# Designing an antibody Fv against a BolA family transcriptional regulator from Roseibium hamelinense

Target sequence: MSVKKTIETKLQEQFAPVHLNVIDESENHRGHGGWREGGETHFRVQIASTAFDGMSRVNRHRAINDVLAQELQDGVHALAIEARSPDEPDTRIR

Starting Fv, numbered sequentially along each chain: VH: QVQLVQSGAEVKKPGSSVKVSCKASGGSFSSSNIIWVRQAPGQGLEWMGRILTLIDNVNYAQKFQGRVTITADKSTTTAYMELSSLRSEDTAVYYCARLRPGYGGSIIIDWGQGTLVTVSS VL: DIQMTQSPSTLSASVGDRVTITCRASQSVREYVAWYQQKPGKAPKLLIYKASNLESGVPSRFSGSGSGTEFTLTISSLQPDDFATYYCQQLLKSPFTFGQGTKLEIK

Modelled complex:
């Protein structure tokens, strides 16, 4: 199972998001630290879940990092996290 | 598939506190959203607050802010709700429930059996 | 807080009747509404989630519809087991408020 699919599965199971988009952005970092041939080193996570309601940005990042701890240990060098509750503006438009 | 078993009924005097337990089995507790809802006799359902056990993040309804404390113990898979400064209008059945992931972001709620708390002199 | 207002508060009906219960939100809650059935002395039971999705094991005579601020629960042909109190709940933003309930009674 790809790293992308593993991330998707874990986030779906933990947060039941109403919107989830996991983007492999590894090519944007070609030739920089942490980049490797074959990709799957740099991801953007766009996630909307009611689990984030009333939760600070710091705690949303903590929760996502905790769920993905194994992937961060194994080869994912960076996560760009865009986490919102469903009542907040959709950050994809920004 | 998930069972939530609550502590037994309690009779309390005004001004005291009550702590209701909610023990979970048959699923992952360490990453659960546990909510607390109460229902006064002959009345509707009232949301009190919740805890995300993954990081111990709590939210309380404004009405209960300052009187309610919701906690969790991962080692015993038990959530707790403590309500202080009890008044007669706090007489109610107190439910815990678990929010579970559903397809498309839907929330599936597994309910405890309820705990009657009676506040009388 | 988002207020959920149910109508009617009490509904008298006979076995075989089609009934509709309405829930109105004070502001848009999109599709994030659940419906519950509660019988005396029992915890609520989930019927409908995300406005229109039937929970597993719930009879197909139950259905839900709506989005935004207006939602309905419909029972197409009442059975004796359906006489209970029904609640809507919004799940967009905490506090995740409930409607005041609709008691469905035997006529």
């Amino acid at each position: 199972m790809s790293v992308k699919k593993t991330i998707e599965t874990k986030l779906q199971e933990q947060f039941a998001p109403v919107h989830l988009n996991v983007i492999d952005e590894s090519e944007n970092h070609r030739g920089h630290g942490g980049w490797r041939e074959g990709g799957e080193t740099h991801f953007r996570v766009q996630i909307a879940s009611t689990a984030f309601d009333g939760m600070s940005r710091v705690n949303r990042h903590r929760a996502i990092n905790d769920v993905l701890a194994q992937e961060l240990q194994d080869g994912v060098h960076a996560l760009a996290i865009e986490a919102r509750s469903p009542d907040e503006p959709d950050t994809r438009i920004r | 598939q998930v069972q939530l078993v609550q502590s037994g009924a309690e009779v309390k005097k005004p001004g005291s506190s009550v702590k209701v337990s909610c023990k979970a089995s048959g699923g992952s507790f360490s990453s659960s959203n546990i909510i607390w809802v109460r229902q006064a006799p002959g009345q509707g359902l009232e949301w009190m607050g919740r805890i995300l056990t993954l990081i111990d993040n709590v939210n309380y309804a404004q009405k209960f802010q300052g009187r309610v404390t919701i906690t969790a113990d991962k080692s015993t898979t038990t959530a707790y709700m403590e309500l202080s400064s009890l008044r007669s209008e706090d007489t109610a059945v107190y439910y815990c429930a678990r929010l579970r992931p559903g397809y498309g972001g839907s929330i599936i709620i597994d309910w405890g059996q309820g705990t009657l708390v009676t506040v009388s002199s | 807080d988002i207020q959920m207002t149910q109508s009617p508060s009490t509904l008298s009906a006979s076995v075989g009747d089609r009934v509709t219960i309405t829930c109105r939100a004070s502001q848009s809650v999109r599709e994030y509404v659940a419906w519950y059935q509660q019988k005396p002395g029992k915890a609520p039971k989930l019927l409908i989630y995300k406005a229109s999705n039937l929970e597993s094991g719930v009879p197909s005579r139950f259905s839900g519809s709506g989005s935004g601020t207006e939602f309905t629960l419909t029972i197409s042909s009442l059975q004796p087991d359906d006489f209970a109190t029904y609640y809507c709940q919004q799940l967009l933003k905490s506090p995740f408020t409930f409607g005041q309930g609709t008691k469905l009674e035997i006529k």

All structures and binding outcomes here come from computation rather than measurement.

## What do VH N57M + VH P101I + VL R30V do?

They are predicted to strongly destabilize the complex. In the parent, VH Asn57 rests against target Met55, VH Pro101 lies against target Glu13 and Ala16, and VL Arg30 hydrogen-bonds to the backbone of target Pro86. (Residues without VH or VL are the target's.) The variant has no reliable pose, so the cause is unclear.

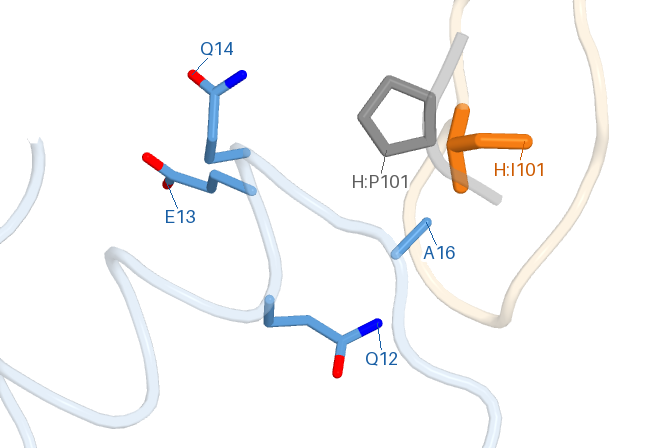
VH P101I, overlaid on the parent's pose near Glu13 and Ala16, with the old side chain gray, the new one orange and target residues blue. Throughout, dashed lines are the polar contacts of just the one model drawn; the discussion ignores those that don't recur across predictions.

## How does VH L52F + VH G105Y + VL Y32Q fare?

The model predicts a less stable complex and cannot place the variant confidently. In the parent, VH Leu52 touches Met55, VL Tyr32 covers Val18 and Pro86, and VH Gly105 skims Ala16 through Val18. Two larger side chains may crowd the interface, while glutamine gives up an aromatic surface.

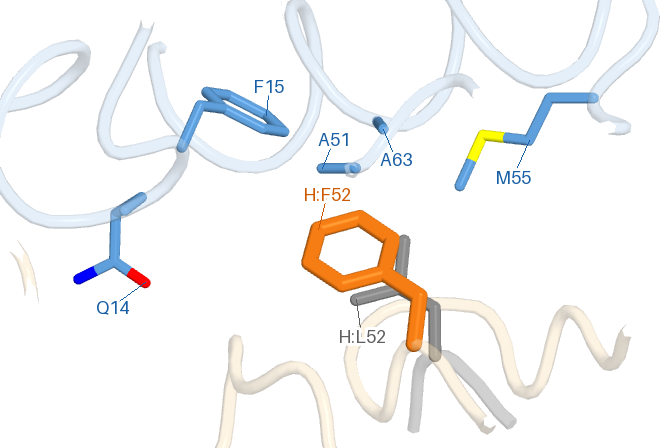
VH L52F among Gln14, Phe15, Ala51 and Met55.

## What happens with VH G104L + VH S106N + VH I107F?

Predicted stability falls, and no dependable pose emerges. The original CDR-H3 residues only graze the target: VH Gly104 at Pro17 and Val18, VH Ser106 at Ala16, and VH Ile107 at Thr50. All three replacements are larger, and light contact need not mean spare room.

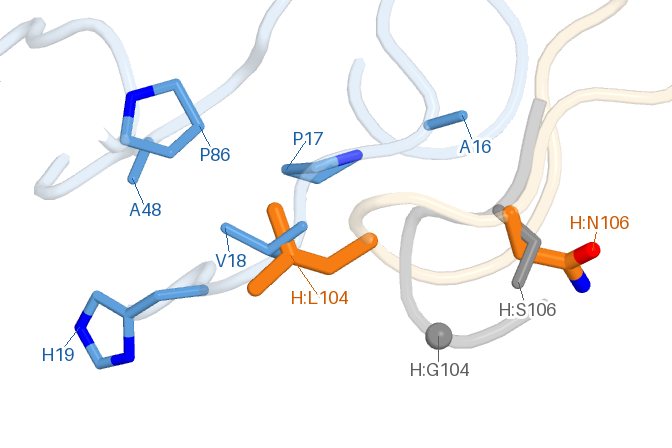
VH G104L + VH S106N, overlaid on the parent's pose near Ala16, Pro17 and Val18.

## What comes of VH R50K + VH G104K + VL L92N?

A large destabilization is predicted, with the pose unresolved. The parent's VH Arg50 hydrogen-bonds to the Ala51 backbone, and lysine keeps the charge but not the forked guanidinium group. VH Gly104 again gains bulk, while VL Leu92, which lies against Pro86 and Asp87, turns polar. Any of these could contribute.

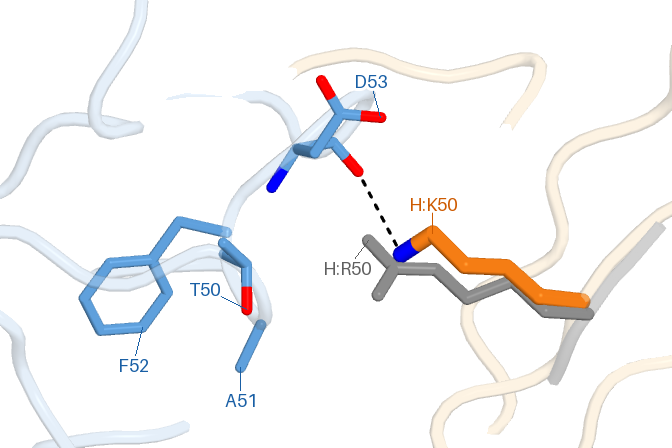
VH R50K near Thr50 and Ala51.

## Where does VH R50Q + VH L52V lead?

This pair is expected to destabilize the complex. Both CDR-H2 side chains shorten, which could put the Ala51 backbone and Met55 out of reach, though the pose is too uncertain to tell.

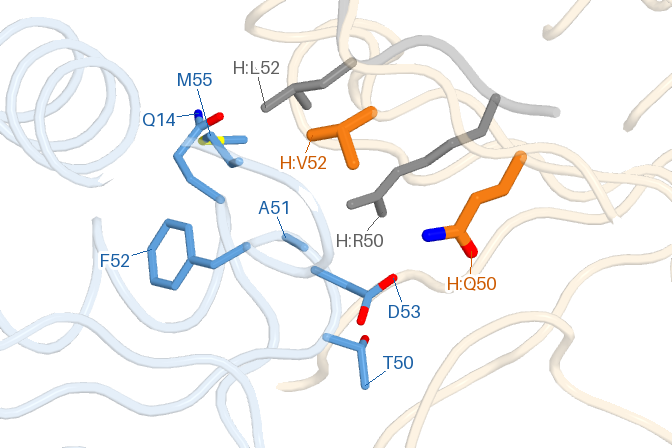
VH R50Q + VH L52V near Ala51 and Met55.

## What is the effect of VH S31N + VH N57F + VL F96E?

The mutations are predicted to stabilize the complex, and this variant becomes the parent. VH Phe57 spreads over Gly54 and Met55, a natural partner for an aromatic ring, although VH Leu52 loses its Met55 contact. VL Glu96 hydrogen-bonds to Thr50, where phenylalanine only brushed Asp53.

VH Asn31 gives up serine's hydrogen bonds to Gln14, but VH Asn33 picks up that residue's backbone. No single mutation can take the credit.

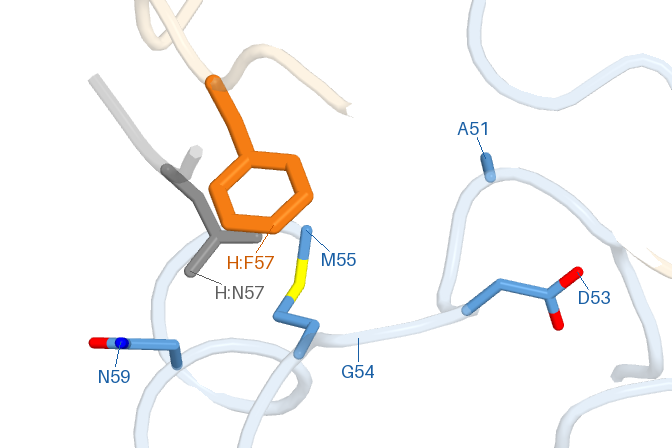
VH N57F beside Gly54 and Met55.

## How about VH L54P + VH F57D + VL L91W?

Modelled stability drops sharply, leaving no trustworthy pose. In the parent, VH Leu54 sits against Gln14 and Val67, and VL Leu91 grazes Thr50. Proline may distort CDR-H2, aspartate is a poor match for nonpolar Met55, and tryptophan may be too bulky.

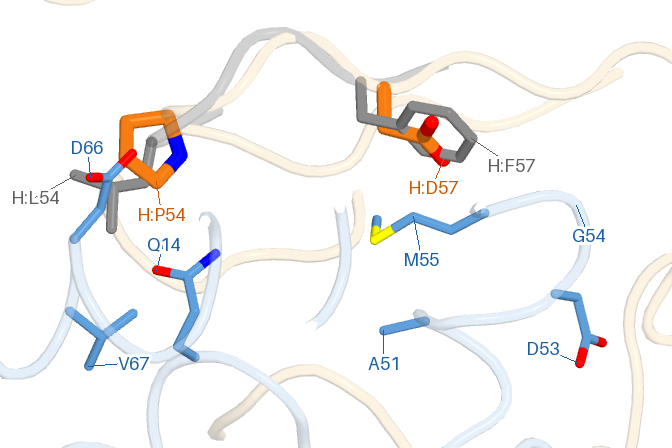
VH L54P + VH F57D, overlaid on the parent's pose near Gln14, Met55 and Val67.

## What follows from VH R50I + VH F57N + VH G105Y?

The complex is predicted to be much less stable, and its pose is uncertain. Isoleucine cannot make VH Arg50's hydrogen bond, now to the Thr50 backbone, and asparagine removes the ring over Met55. VH Gly105 pairs backbone to backbone with Ala16 and Pro17, a close approach that tyrosine may obstruct.

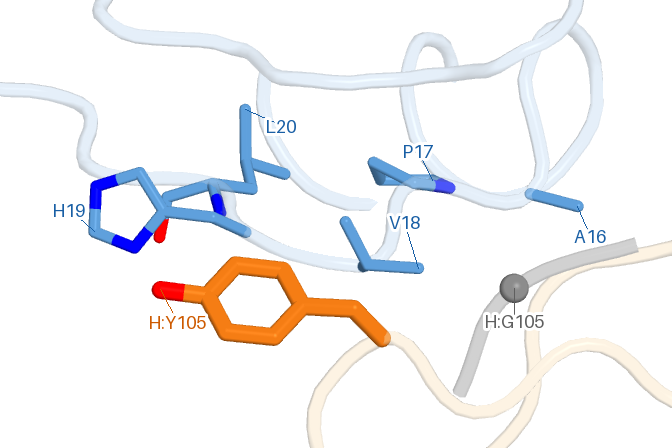
VH G105Y, overlaid on the parent's pose near Ala16, Pro17 and Val18.

## What does VH N31R + VH N33Q bring?

It is predicted to stabilize the complex and is carried forward. Where asparagine hardly reached the target helix, VH Arg31 lies along Lys10 and Glu13 and forms a salt bridge with the glutamate. VH Gln33 hydrogen-bonds to the Phe15 backbone as well as that of Gln14. The extra reach of these CDR-H1 side chains apparently outweighs a lost backbone bond between VH Gly102 and Gln12.

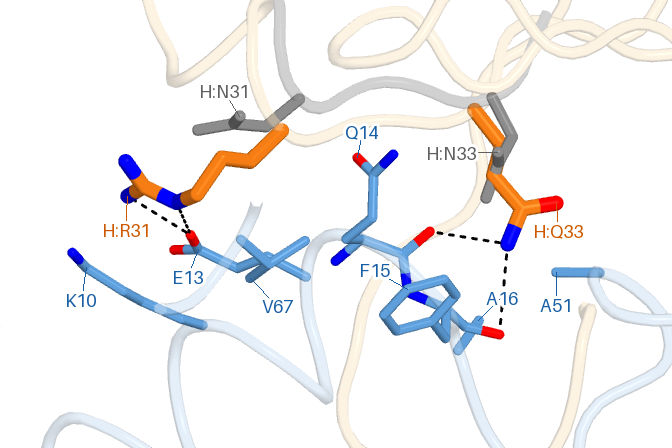
VH N31R + VH N33Q beside Lys10, Glu13, Gln14 and Phe15.

## How does VH R31T + VH R50F + VH L54R compare?

Destabilization is the prediction. VH Thr31 trades the Glu13 salt bridge for a hydrogen bond, and VH Phe50 touches Ala51 but cannot bond to the Thr50 backbone. VH Arg54 keeps leucine's Val67 contact and bonds to the Asp66 backbone, which seemingly does not compensate.

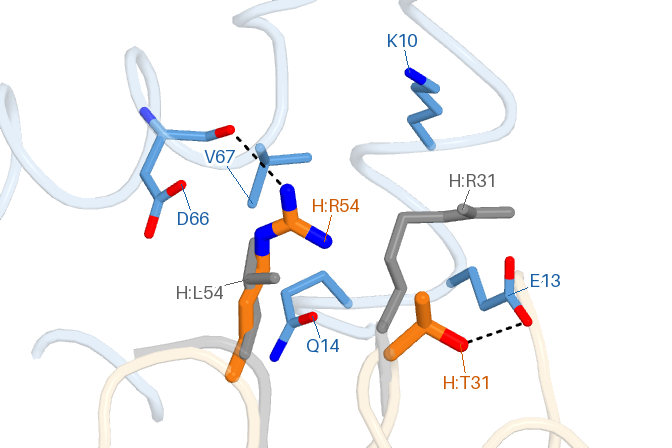
VH R31T + VH L54R near Glu13, Asp66 and Val67.

## What results from VH R31S + VL E96L?

The pair is predicted to destabilize the complex. VH Ser31 touches Gln14 instead of bridging to Glu13, and VL Leu96 loses steady contact with the target. VH Arg50 and VH Ser106 also lose their hydrogen bonds at Thr50. New packing on Ala16 and Ala51 appears a poor exchange for these polar contacts.

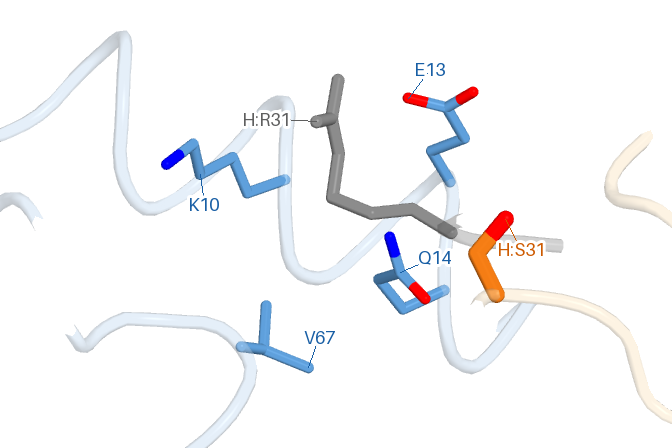
VH R31S near Lys10, Glu13 and Gln14.

## And VH R31S + VH G105N + VL N53T?

Computed stability declines again. VH Ser31 hydrogen-bonds to Glu13 but offers no complementary charge, and VH Asn105 loses glycine's backbone bond to Pro17. VL position 53 makes no lasting contact before or after, so the VH mutations are the likelier causes.

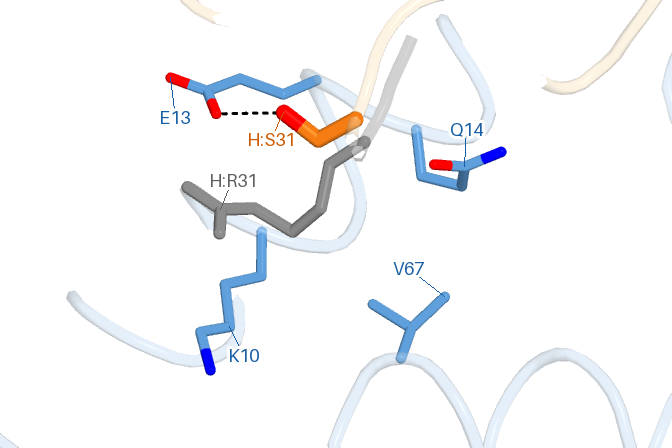
VH R31S beside Glu13, with Lys10 and Gln14.

## What changes with VH F57G + VH S106D + VL E96I?

Predicted stability is essentially unchanged, and the parent stays. VH Gly57 leaves Met55 and VL Ile96 loses the Thr50 hydrogen bond. However, VH Asp106 keeps serine's bond to Thr50, VH Arg50 adds another, and the VH Arg31 backbone engages Gln14. These gains may offset the losses, so neither VH Phe57 nor VL Glu96 looks indispensable.

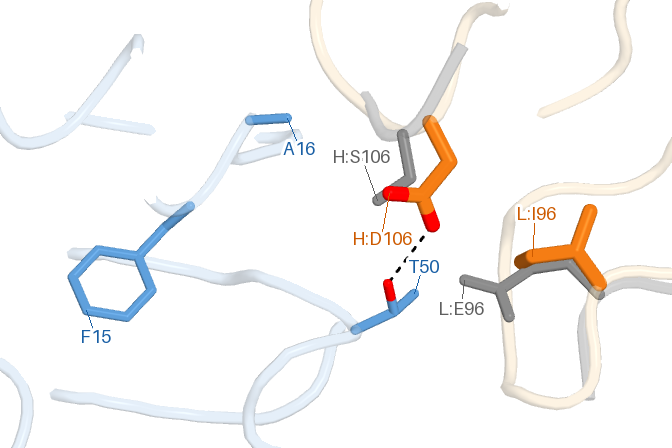
VH S106D + VL E96I around Thr50.

## What do VH S28T + VH Y103V + VL S94T do?

Together they are predicted to stabilize the complex, giving a new parent. VH Val103 settles against Gln12, whereas tyrosine had no consistent partner. VL Thr94 preserves serine's contacts with Asp53 and adds a hydrogen bond to the Thr50 backbone. VH Thr28 merely grazes Glu13, as serine did, so the contacts point to the other two mutations.

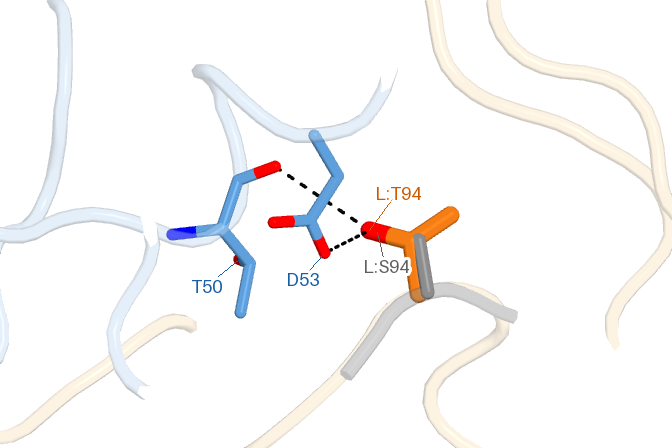
VL S94T beside Thr50 and Asp53.

## How does VH R50T + VH P101E turn out?

Strong destabilization is predicted, with no convincing pose. Threonine is probably too short for VH Arg50's bond to the Thr50 backbone. Replacing VH Pro101 removes a rigid loop residue and may bring a negative charge up against Glu13.

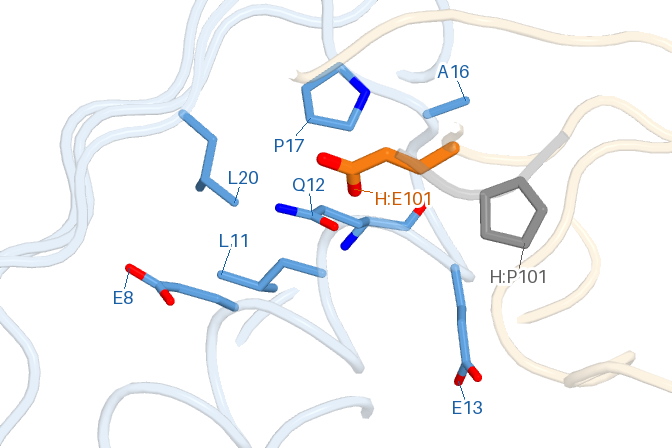
VH P101E, overlaid on the parent's pose near Gln12, Glu13 and Ala16.

## What about VH T28I + VH F57L + VH S106F?

The model expects these to destabilize the complex. VH Ile28 still only skims Glu13, and VH Leu57 still touches Met55. VH Phe106, however, gives up serine's hydrogen bond to Thr50 and finds no replacement. CDR-H1 contacts also shift, with VH Ser32 losing its backbone bond to Gln14, so blame is hard to assign.

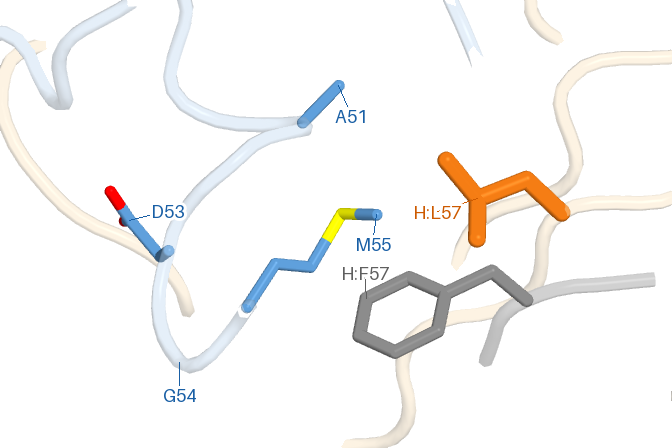
VH F57L beside Gly54 and Met55.

## Where does VH T28H + VH S30H + VL Y32I leave the complex?

It is predicted to be far less stable. VH His28 gains a hydrogen bond to Glu13, VH His30 only brushes Gln14, and VL Ile32 keeps tyrosine's Val18 contact. The damage may lie in CDR-H3, where VH Gly104 and VH Gly105 lose their backbone bonds to Pro17 and VH Val103 leaves Gln12. The contacts do not reveal which mutation causes that shift.

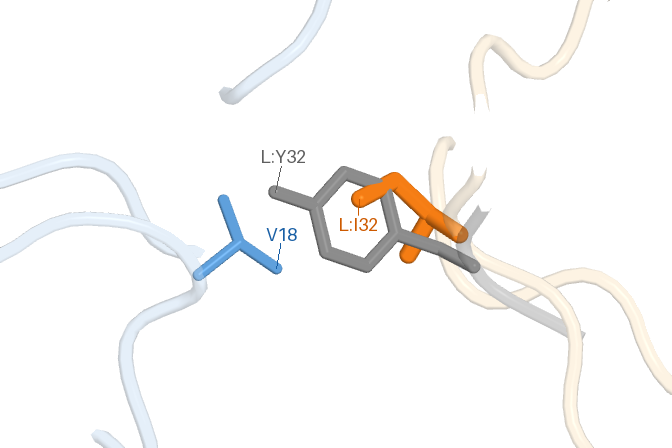
VL Y32I beside Val18.

## What comes of VH L54G + VH L99A + VL L92Y?

This combination is predicted to stabilize the complex and is kept. Leucine at VL position 92 touched only Pro86, while tyrosine covers Pro86 and Asp87 and hydrogen-bonds to the Pro86 backbone. Aromatic rings often sit well against proline.

VH Gly54 exchanges packing on Asp66 and Val67 for a backbone bond to Gln14, and VH Ala99 withdraws from Ala16. Elsewhere, VH Gln33 bonds to the Phe15 backbone, and VH Arg50 bonds to Thr50 as VH Ser106 lets go. The smaller side chains may allow the loops to reseat, but their effects are not separated from the tyrosine's.

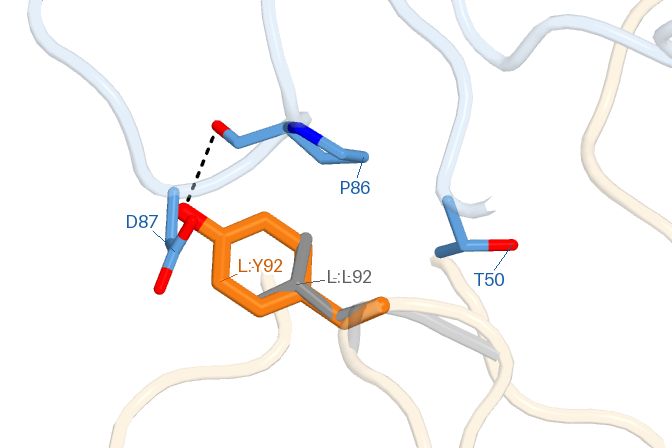
VL L92Y beside Pro86 and Asp87.

## What does this target want from a binder?

That last variant is the best overall, with a confidently modelled interface and far greater predicted stability than the start. It carries VH S28T + S31R + N33Q + L54G + N57F + L99A + Y103V and VL L92Y + S94T + F96E.

Final sequence: VH: QVQLVQSGAEVKKPGSSVKVSCKASGGTFSRSQIIWVRQAPGQGLEWMGRILTGIDFVNYAQKFQGRVTITADKSTTTAYMELSSLRSEDTAVYYCARARPGVGGSIIIDWGQGTLVTVSS VL: DIQMTQSPSTLSASVGDRVTITCRASQSVREYVAWYQQKPGKAPKLLIYKASNLESGVPSRFSGSGSGTEFTLTISSLQPDDFATYYCQQLYKTPETFGQGTKLEIK

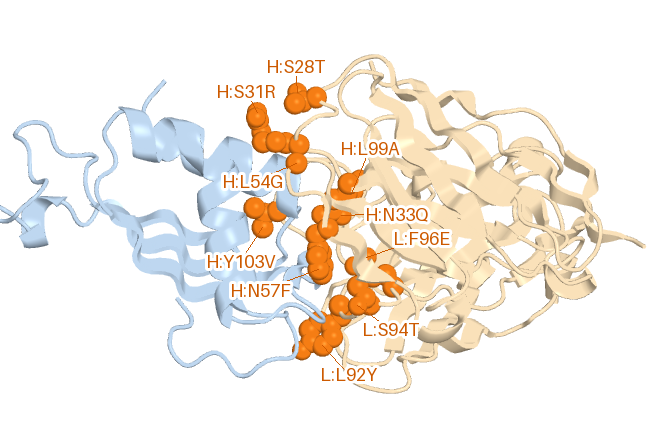
The final complex, with the target pale blue, the binder pale orange and side chains that differ from the start as orange spheres.

Because mutations came in groups, preferences at single positions are inferences. Along the target helix, the predictions favor VH Arg31 to pair with Glu13 and VH Gln33 to reach the Gln14 and Phe15 backbone. They favor a compact CDR-H3, with VH Pro101 against Glu13, VH Val103 against Gln12, and glycines at VH 104 and 105 bonding to the backbone around Pro17.

Around Thr50 and Asp53, they favor hydrogen-bonding side chains: VH Arg50, VL Thr94 and, less strictly, VL Glu96. Nonpolar surfaces suit VH Leu52 at Phe15 and Ala51, the more replaceable VH Phe57 at Met55, and tyrosines at VL 32 and 92 over Val18 and Pro86. VH position 54 does well without a side chain.

The predictions argue against replacing VH Arg50, even with lysine, shortening VH Arg31, substituting VH Pro101, or adding bulk at VH Gly104 and VH Gly105. Every variant carrying one of those changes is predicted to be less stable than its parent.